How does a protein loop get a grip on a surface that is part greasy and part polar? Hydrophobic side chains gain from being covered, but every amide or charge buried with them gives up water and needs a new partner. That is the problem at this site on a PqqD family protein from Lysobacter daejeonensis, where helices lie beside a short stretch of strand.

Here is the target: MASNAHLSPDVRMQVTGTESVLLDLRSERYFGLNAVGTRVWQLLTANPSLQAAHQAVLQEYEVGADQLAQDMLTLVAQLAEAGLLTLDA

And here is our starting nanobody, numbered sequentially along its chain: QVQLVESGGGLVQAGGSLRLSCAASRRTSKPKYVAWFRQAPGKEREFVAKINRTFGLTTYGDSVKGRFTISRDNAEYLVYLQMDSLKPEDTAVYYCAASDGGDDDPDLLYDLYWGQGTQVTVSS

This is the structural model for those sequences.
């Protein structure tokens, strides 16, 4: 959780209710996120710190801290593999 | 004992739509992933779509992007595959699968629980 995640400037988000669709303009692929995933993306838009996003989600949702941290790292790895963000070392 | 049951398959004309459902029996502890695969005669099983439990991240195979949508009901164990703009090459047996896997491997490399499959046939 010490890394920063830098969202791609080529991704457009459209929010429907609490959920969202991400469109990567480069690859023309789209991805969906539920409410918690949408919130994580929005938090990273404002602040690239994964630790800050983790803390914010813990305050907003009833989730376990260790499980959320593991799930967020998995999410970020998947988004990075898809080219939607990059991670600092 | 976990059982997955697909439904919603059938015969449809090209350009048409179908919606598949995947329901899990009791004792599914909210699997980390639910995915759809398909297998056409004489071909290997092909990834179609998956949805992550915690964040709802959806991903799609290249051959179906823009035409298929995977979704789930947050309060239930139902996962749907909405298939629009169907083509004859979408003809296959469609399987749902779930993983309770430990590490969250995006390639679904752990023990998967498979359904029995539902036939989708798209006529030209």
């Amino acid at each position: 959780m010490a890394s920063n995640a830098h969202l791609s400037p080529d991704v457009r988000m459209q929010v429907t209710g609490t959920e969202s669709v991400l469109l990567d303009l480069r690859s023309e692929r789209y991805f969906g996120l539920n409410a918690v995933g949408t919130r994580v993306w929005q938090l990273l838009t404002a602040n690239p710190s994964l630790q800050a996003a983790h803390q914010a989600v813990l305050q907003e949702y009833e989730v376990g801290a260790d499980q959320l941290a593991q799930d967020m790292l998995t999410l970020v790895a998947q988004l990075a593999e898809a080219g939607l963000l990059t991670l600092d070392a | 004992q976990v059982q997955l049951v697909e439904s919603g398959g059938g015969l449809v004309q090209a350009g048409g739509s179908l919606r598949l459902s995947c329901a899990a029996s009791r004792r599914t502890s909210k699997p980390k992933y639910v995915a759809w695969f398909r297998q056409a005669p004489g071909k290997e099983r092909e990834f179609v779509a998956k949805i992550n439990r915690t964040f709802g991240l959806t991903t799609y195979g290249d051959s179906v992007k823009g035409r298929f949508t995977i979704s789930r009901d947050n309060a239930e164990y139902l996962v749907y595959l909405q298939m629009d703009s169907l083509k004859p090459e979408d003809t296959a047996v469609y399987y749902c699968a779930a993983s309770d896997g430990g590490d969250d491997d995006p390639d679904l490399l752990y023990d998967l629980y498979w359904g029995q499959g539902t036939q989708v046939t798209v006529s030209s």

Every structure and outcome we will see comes from a prediction model, and none has been measured in an experiment. A script chooses the changes, and each design is made from, and compared with, the best so far, which we call the incumbent. At the outset, the model cannot place the nanobody on the target with confidence.

## Design 1

We begin with G56L/G102H, and the modelled interaction gets weaker. The binder trades flexible glycines in CDR2 and CDR3 for bulkier residues, but neither version docks reliably, so we have no contacts to explain the loss.

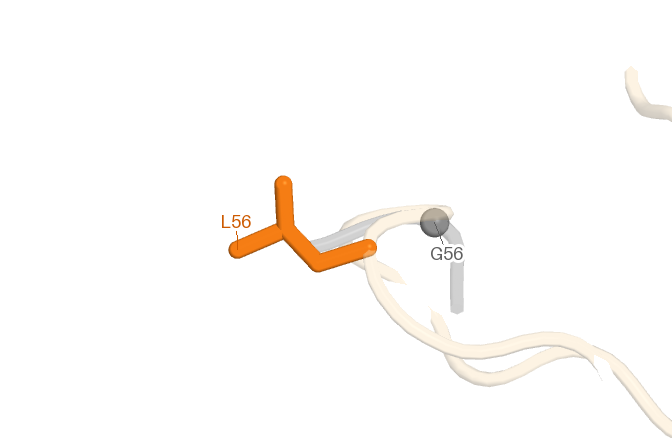
G56L, with the old binder laid onto the new pose and no target residue near enough to draw; throughout, old side chains are gray, new ones orange and target residues blue. These views use one predicted model apiece and draw its polar contacts as dashes; a bond that most other predictions lack is treated as absent in the text.

## Design 2

T54S/G102L is also less likely to bind, by the model. CDR2 loses a methyl group and CDR3 gains a hydrophobic side chain, with the placement still uncertain.

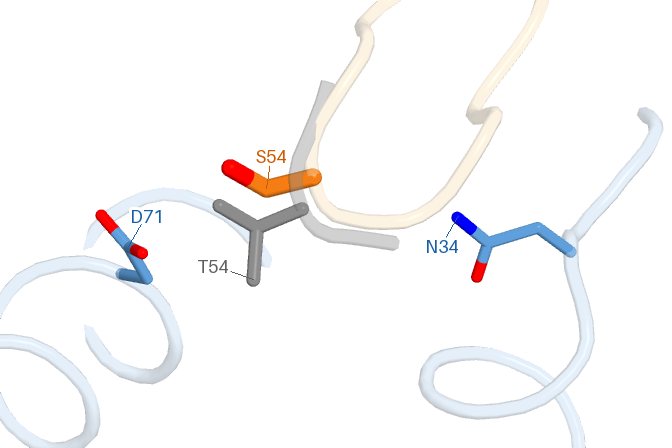
T54S, with target N34 and D71.

## Design 3

With T58M/P106Q, predicted binding weakens. A long nonpolar side chain replaces a CDR2 hydroxyl, and CDR3 gives up a rigid proline. Again, there is no trustworthy interface to read.

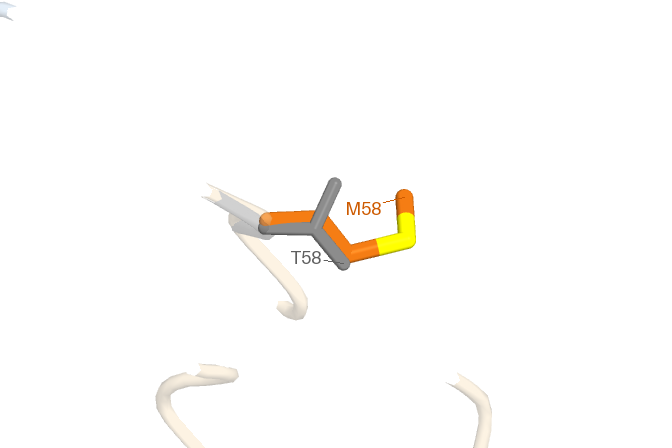
T58M, with the old binder laid onto the new pose and no target residue in range.

## Design 4

Y33D/N52F is computed to be unfavorable. It removes an aromatic ring from CDR1 and adds one to CDR2, without settling the binder's position.

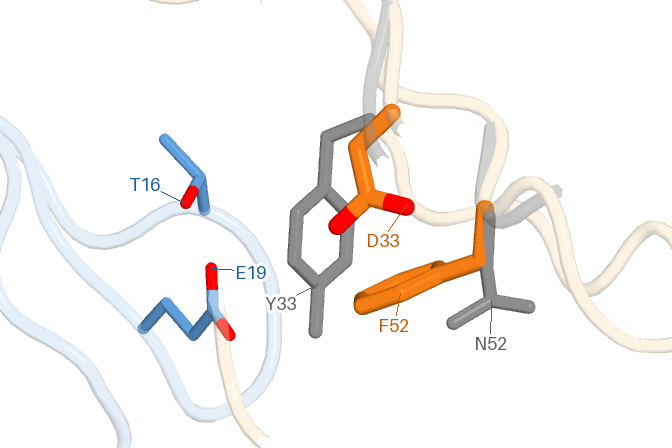
Y33D/N52F, with target T16 and E19 and the old binder laid onto the new pose.

## Design 5

For K32T/T58Q, the modelled interaction gets weaker. CDR1 loses a positive charge and CDR2 gains an amide, but the docking remains too uncertain to tell us why. The starting sequence is still the incumbent.

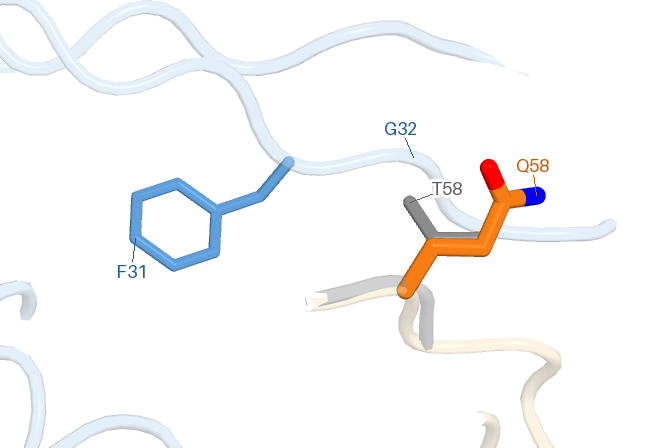
T58Q, with target F31 and G32.

## Design 6

L57F/G102D makes the modelled interaction stronger, and now we have a credible pose. The binder's F57, in CDR2, nestles among target F31, L33, L75, Q78, L79 and L84, a largely hydrophobic patch where strand meets helix. Its D102, in CDR3, only grazes target T74.

A broad ring plausibly fills that patch better than leucine, although the paired change prevents us from assigning credit. Both changes carry forward.

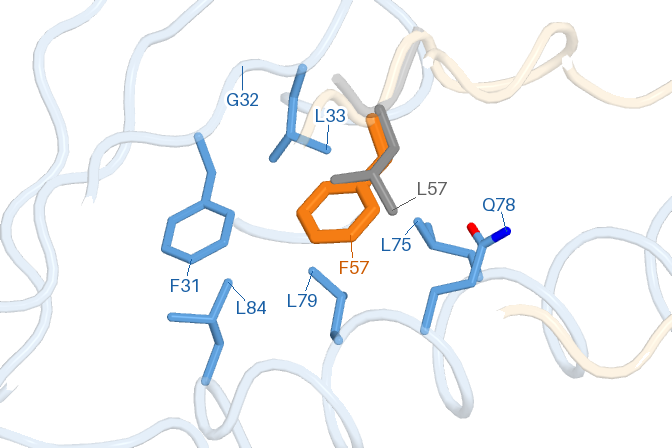
L57F, with target F31, G32, L33, L75, Q78, L79 and L84.

## Design 7

F55D/T58S leaves predicted binding about the same. In the incumbent, binder F55 lies against target V36, G37, V40, D71, M72 and L75, and its backbone hydrogen-bonds to that of target N34. Binder T58 pairs with the backbone of target G32.

Neither D55 nor S58 keeps a lasting contact, and the binder sits differently. The tie therefore compares different poses, and does not show that aspartate fits where the ring was. We keep the incumbent.

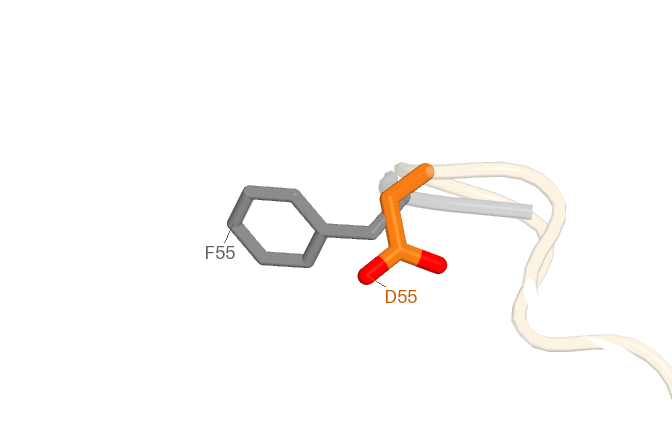
F55D, with the old binder laid onto the new pose and no target residue in range.

## Design 8

Y33R/D107G makes little difference to the modelled interaction. Binder Y33 had no persistent contact, whereas R33 forms a salt bridge with target E19. Binder D107 sat against the like charge of target E81, whereas G107 makes a backbone hydrogen bond to target N34. That sounds attractive, but it comes in another pose, with no net gain, and neither change is kept.

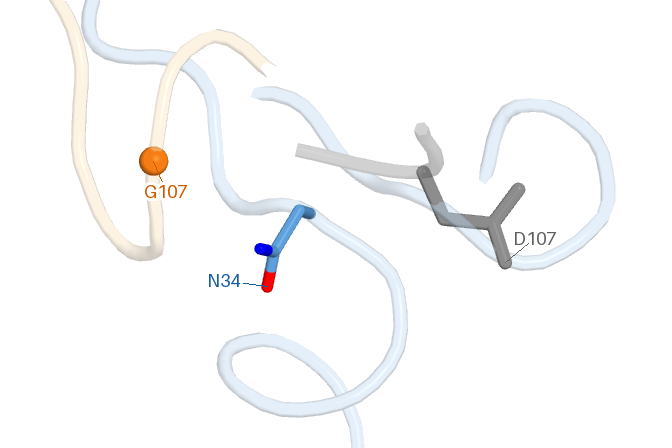
D107G, with target N34 and the old binder laid onto the new pose.

## Design 9

T58L/P106L is computed to be unfavorable. Binder T58 had hydrogen-bonded to target G32, and binder P106 had rested on target A77 and Q78. With both replaced by leucine, the model loses confidence in the pose. Crowding at the strand or a looser CDR3 could be responsible.

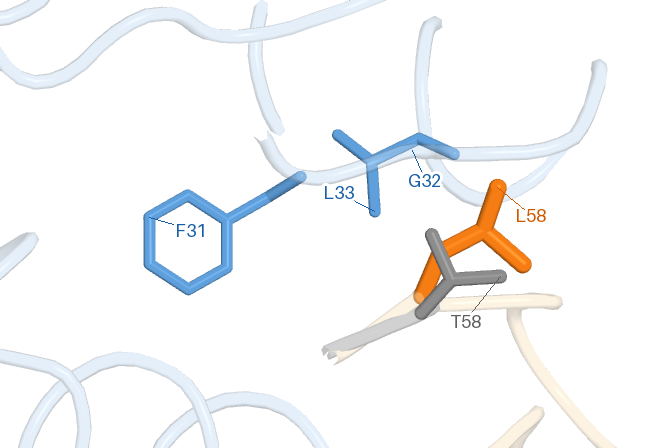
T58L, with target F31, G32 and L33 and the variant laid onto the earlier pose.

## Design 10

With T58S/D104S, the modelled interaction gets much stronger. Binder S58 keeps the hydrogen bonds that threonine made to the backbone of target G32. In CDR3, D104 had no regular partner, while S104 brushes target Q78 and E81.

These small differences hardly explain so large a gain. Serine may fit the strand more easily, or removing a negative charge near E81 may help. This becomes the incumbent.

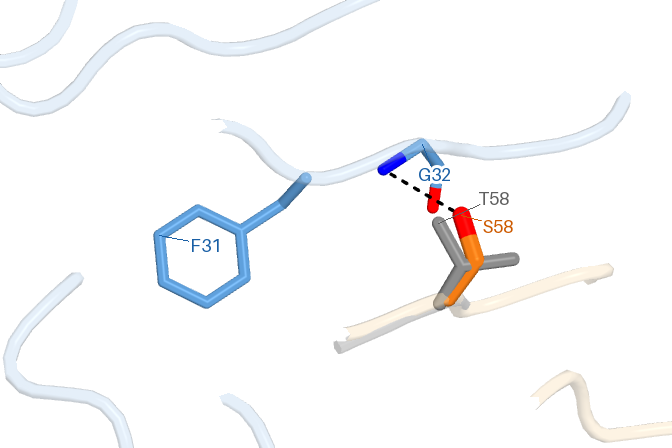
T58S, with target F31 and G32.

## Design 11

Y33H/S58T is far less likely to bind, by the model. Binder Y33 now hydrogen-bonds to target Q78, whereas H33 only skims T74 and Q78. The restored T58 keeps its bonds to target G32. The lost tyrosine bond is the visible difference, but threonine's extra methyl group could also carry a cost.

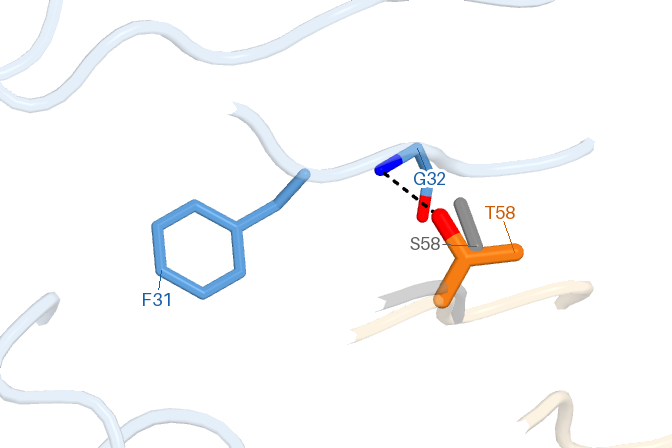
S58T, with target F31 and G32.

## Design 12

Y33G/L109E is computed to be roughly neutral. Glycine gives up the binder's bond to target Q78, and CDR3 position 109 stays out of contact either way. So that bond seems dispensable, which shifts suspicion for the previous loss toward T58, though histidine could have its own penalty. The incumbent stays.

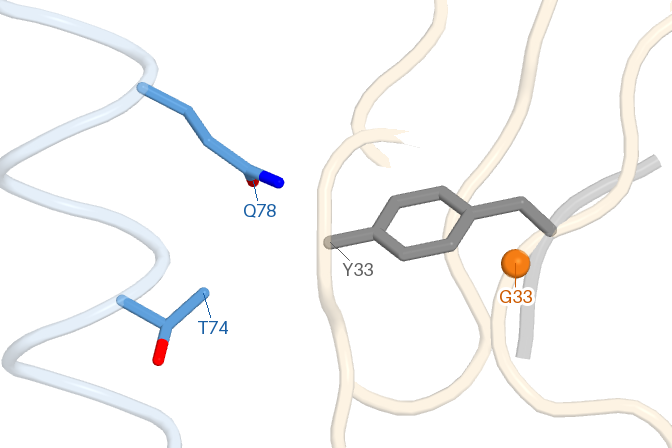
Y33G, with target T74 and Q78.

## Design 13

K30S/N52G is more likely to bind, by the model. Binder position 30, in CDR1, has no lasting contact before or after, and G52 actually loses the hydrogen bond that N52 made to target Q78. The contacts do not explain the gain; perhaps glycine lets CDR2 settle more comfortably. We carry both changes forward.

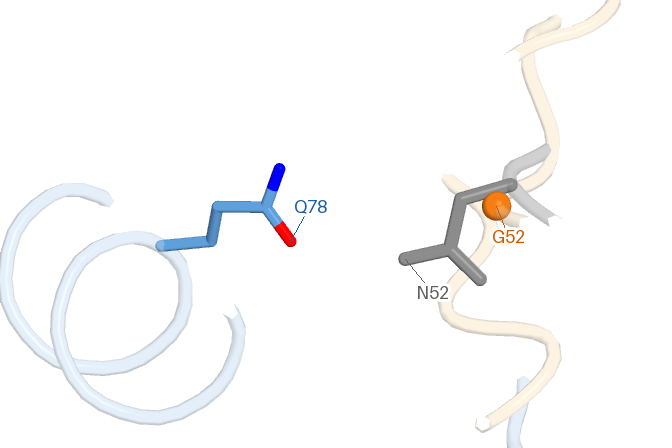
N52G, with target Q78.

## Design 14

Y33G/F55G/S58T sharply weakens the modelled interaction. Binder position 33 is out of steady contact in both versions. But position 55 loses its hydrophobic seat, which by now includes target L68, along with its backbone bond to N34, and position 58 lets go of target G32. The pose changes, probably because CDR2 is disturbed on both sides of F57.

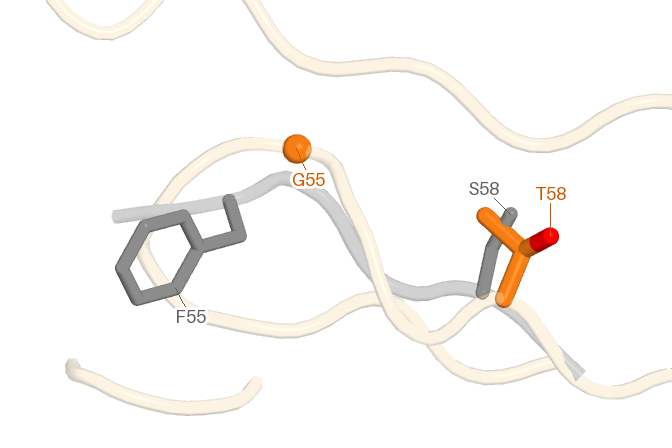
F55G/S58T, with the old binder laid onto the new pose and no target residue in range.

## Design 15

R53K/D103R/Y110D is computed to be favorable. Binder K53 grazes target N34 just as arginine did, and position 110 remains without a partner. R103 gains a backbone hydrogen bond to target Q78, which D103 lacked.

Reversing that charge may also suit a helix carrying the acidic E81, though we see no salt bridge from R103 and cannot separate the changes. All three enter the incumbent.

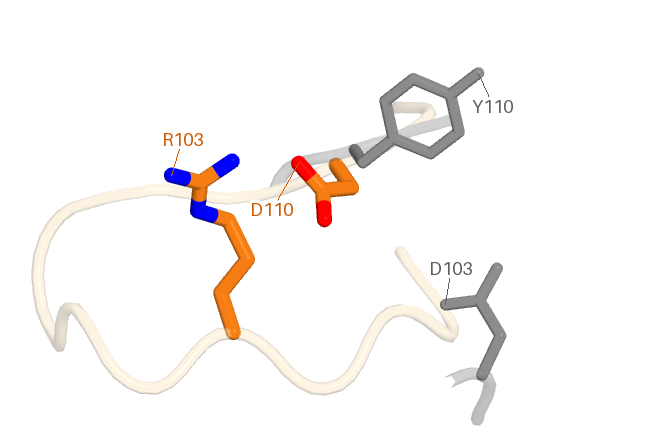
D103R/Y110D, with the old binder laid onto the new pose and no target residue in range.

## Design 16

For F55G/S104F, predicted binding falls steeply. Binder G55 keeps the backbone bond to target N34 but leaves the hydrophobic surface around V36, V40, M72 and L75 uncovered. Its neighbor T54 loses hydrogen bonds to target N34 and D71, and F104 lacks the contact S104 had with target A77. The ring at 55 may thus both bury surface and brace the loop in this pose.

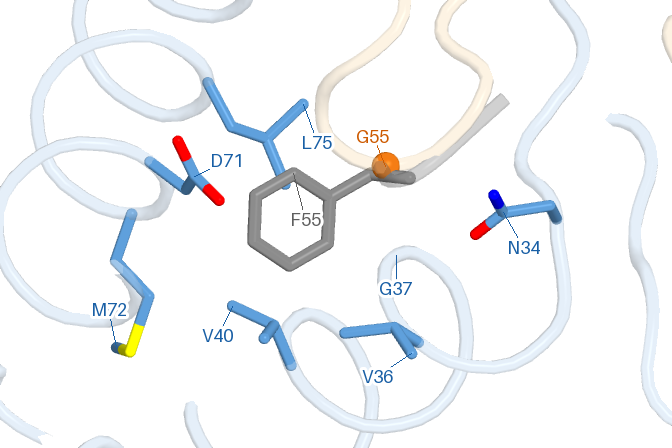
F55G, with target N34, V36, G37, V40, D71, M72 and L75.

## Design 17

F55L/F57T/P106W makes the modelled interaction much weaker. Binder L55 keeps much of the ring's seat but misses target V40 and L68, and T57 reaches only target L33 and L75. W106 loses proline's contacts with target E81 and A82. The pose shifts, and the bond from binder Y33 to target Q78, present in this incumbent, breaks. Smaller CDR2 side chains seem to underfill the site, though the tryptophan may contribute.

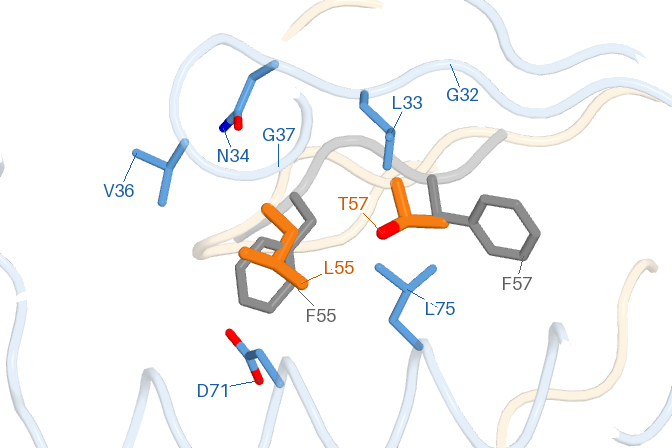
F55L/F57T, with target G32, L33, N34, V36, G37, D71 and L75.

## Design 18

G56R/F57Y/T59D is computed to be strongly unfavorable, and no dependable pose remains. In the incumbent, binder G56 skims target G32, L33 and N34, F57 fills its hydrophobic patch, and T59 leans on target F31. Arginine may crowd the strand, while a hydroxyl and a carboxylate may be costly against nonpolar neighbors. Any of these could matter.

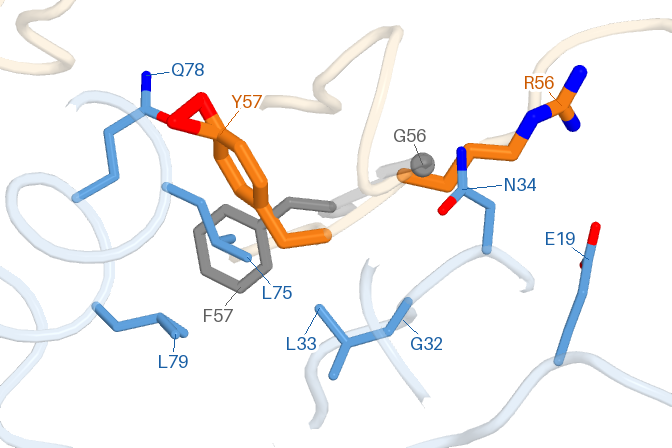
F57Y/G56R, with target E19, G32, L33, N34, L75, Q78 and L79.

## Design 19

F57I/R103N is much less likely to bind, by the model. Binder I57 still touches target L33, L75 and L79, but loses F31, Q78 and L84. N103 only brushes target Q78, without the hydrogen bond R103 made. Both losses may count, but the result suggests that position 57 needs the ring's reach as well as its hydrophobicity.

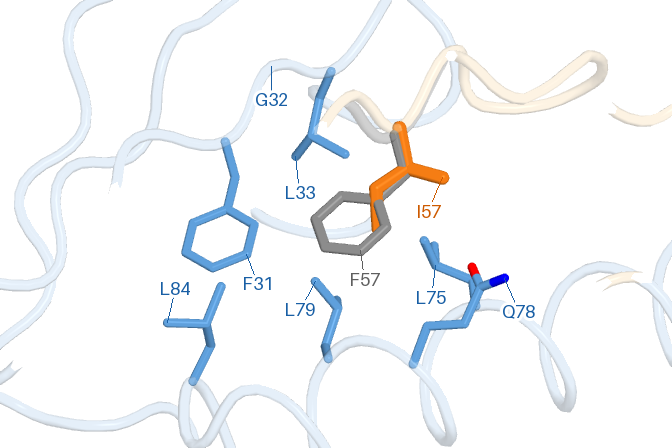
F57I, with target F31, G32, L33, L75, Q78, L79 and L84.

## What this target wants

The best overall is design 15, with a confidently modelled interface and far stronger predicted binding than the start. It carries K30S/N52G/R53K/L57F/T58S/G102D/D103R/D104S/Y110D.

Its sequence is: QVQLVESGGGLVQAGGSLRLSCAASRRTSSPKYVAWFRQAPGKEREFVAKIGKTFGFSTYGDSVKGRFTISRDNAEYLVYLQMDSLKPEDTAVYYCAASDGDRSDPDLLDDLYWGQGTQVTVSS

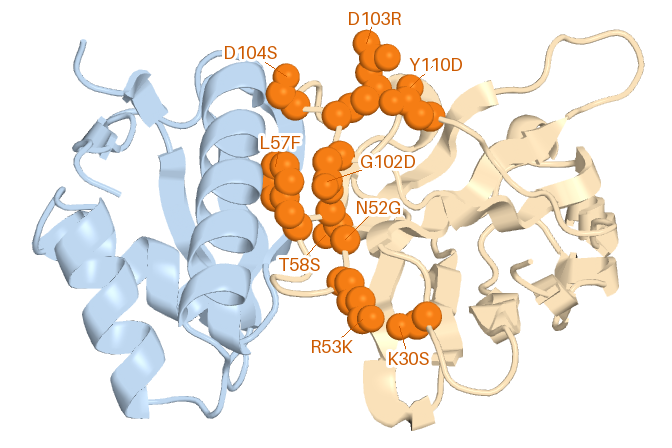
The final complex, with the target pale blue, the binder pale orange and side chains that differ from the start as orange spheres.

The predictions favor a CDR2 that presents phenylalanine at both 55 and 57. Binder F55 covers the helical surface around target V36, V40, M72 and L75, while F57 spans from target F31 and L33 to L79 and L84. Around the rings, binder T54 and F55 hydrogen-bond to target N34, T54 also to D71, and S58 to G32. A small serine appears preferable at 58, and binder T59 and Y60 extend the contact over target F31 and Y30.

At the rim, the model favors a mostly polar CDR3, with R103 bonding to target Q78, S104 against A77, P106 against E81 and A82, and D107 in a salt bridge with R29. Binder D105 still sits near the like charge of target E81, an untested liability, and the bond from binder Y33 to Q78 appears optional.

For this pose, the predictions argue against shrinking either ring, adding bulk at 56 or 58, or putting polar groups into the hydrophobic patches. These preferences are inferred from changes made in combination, and whether any of these designs really binds remains unknown.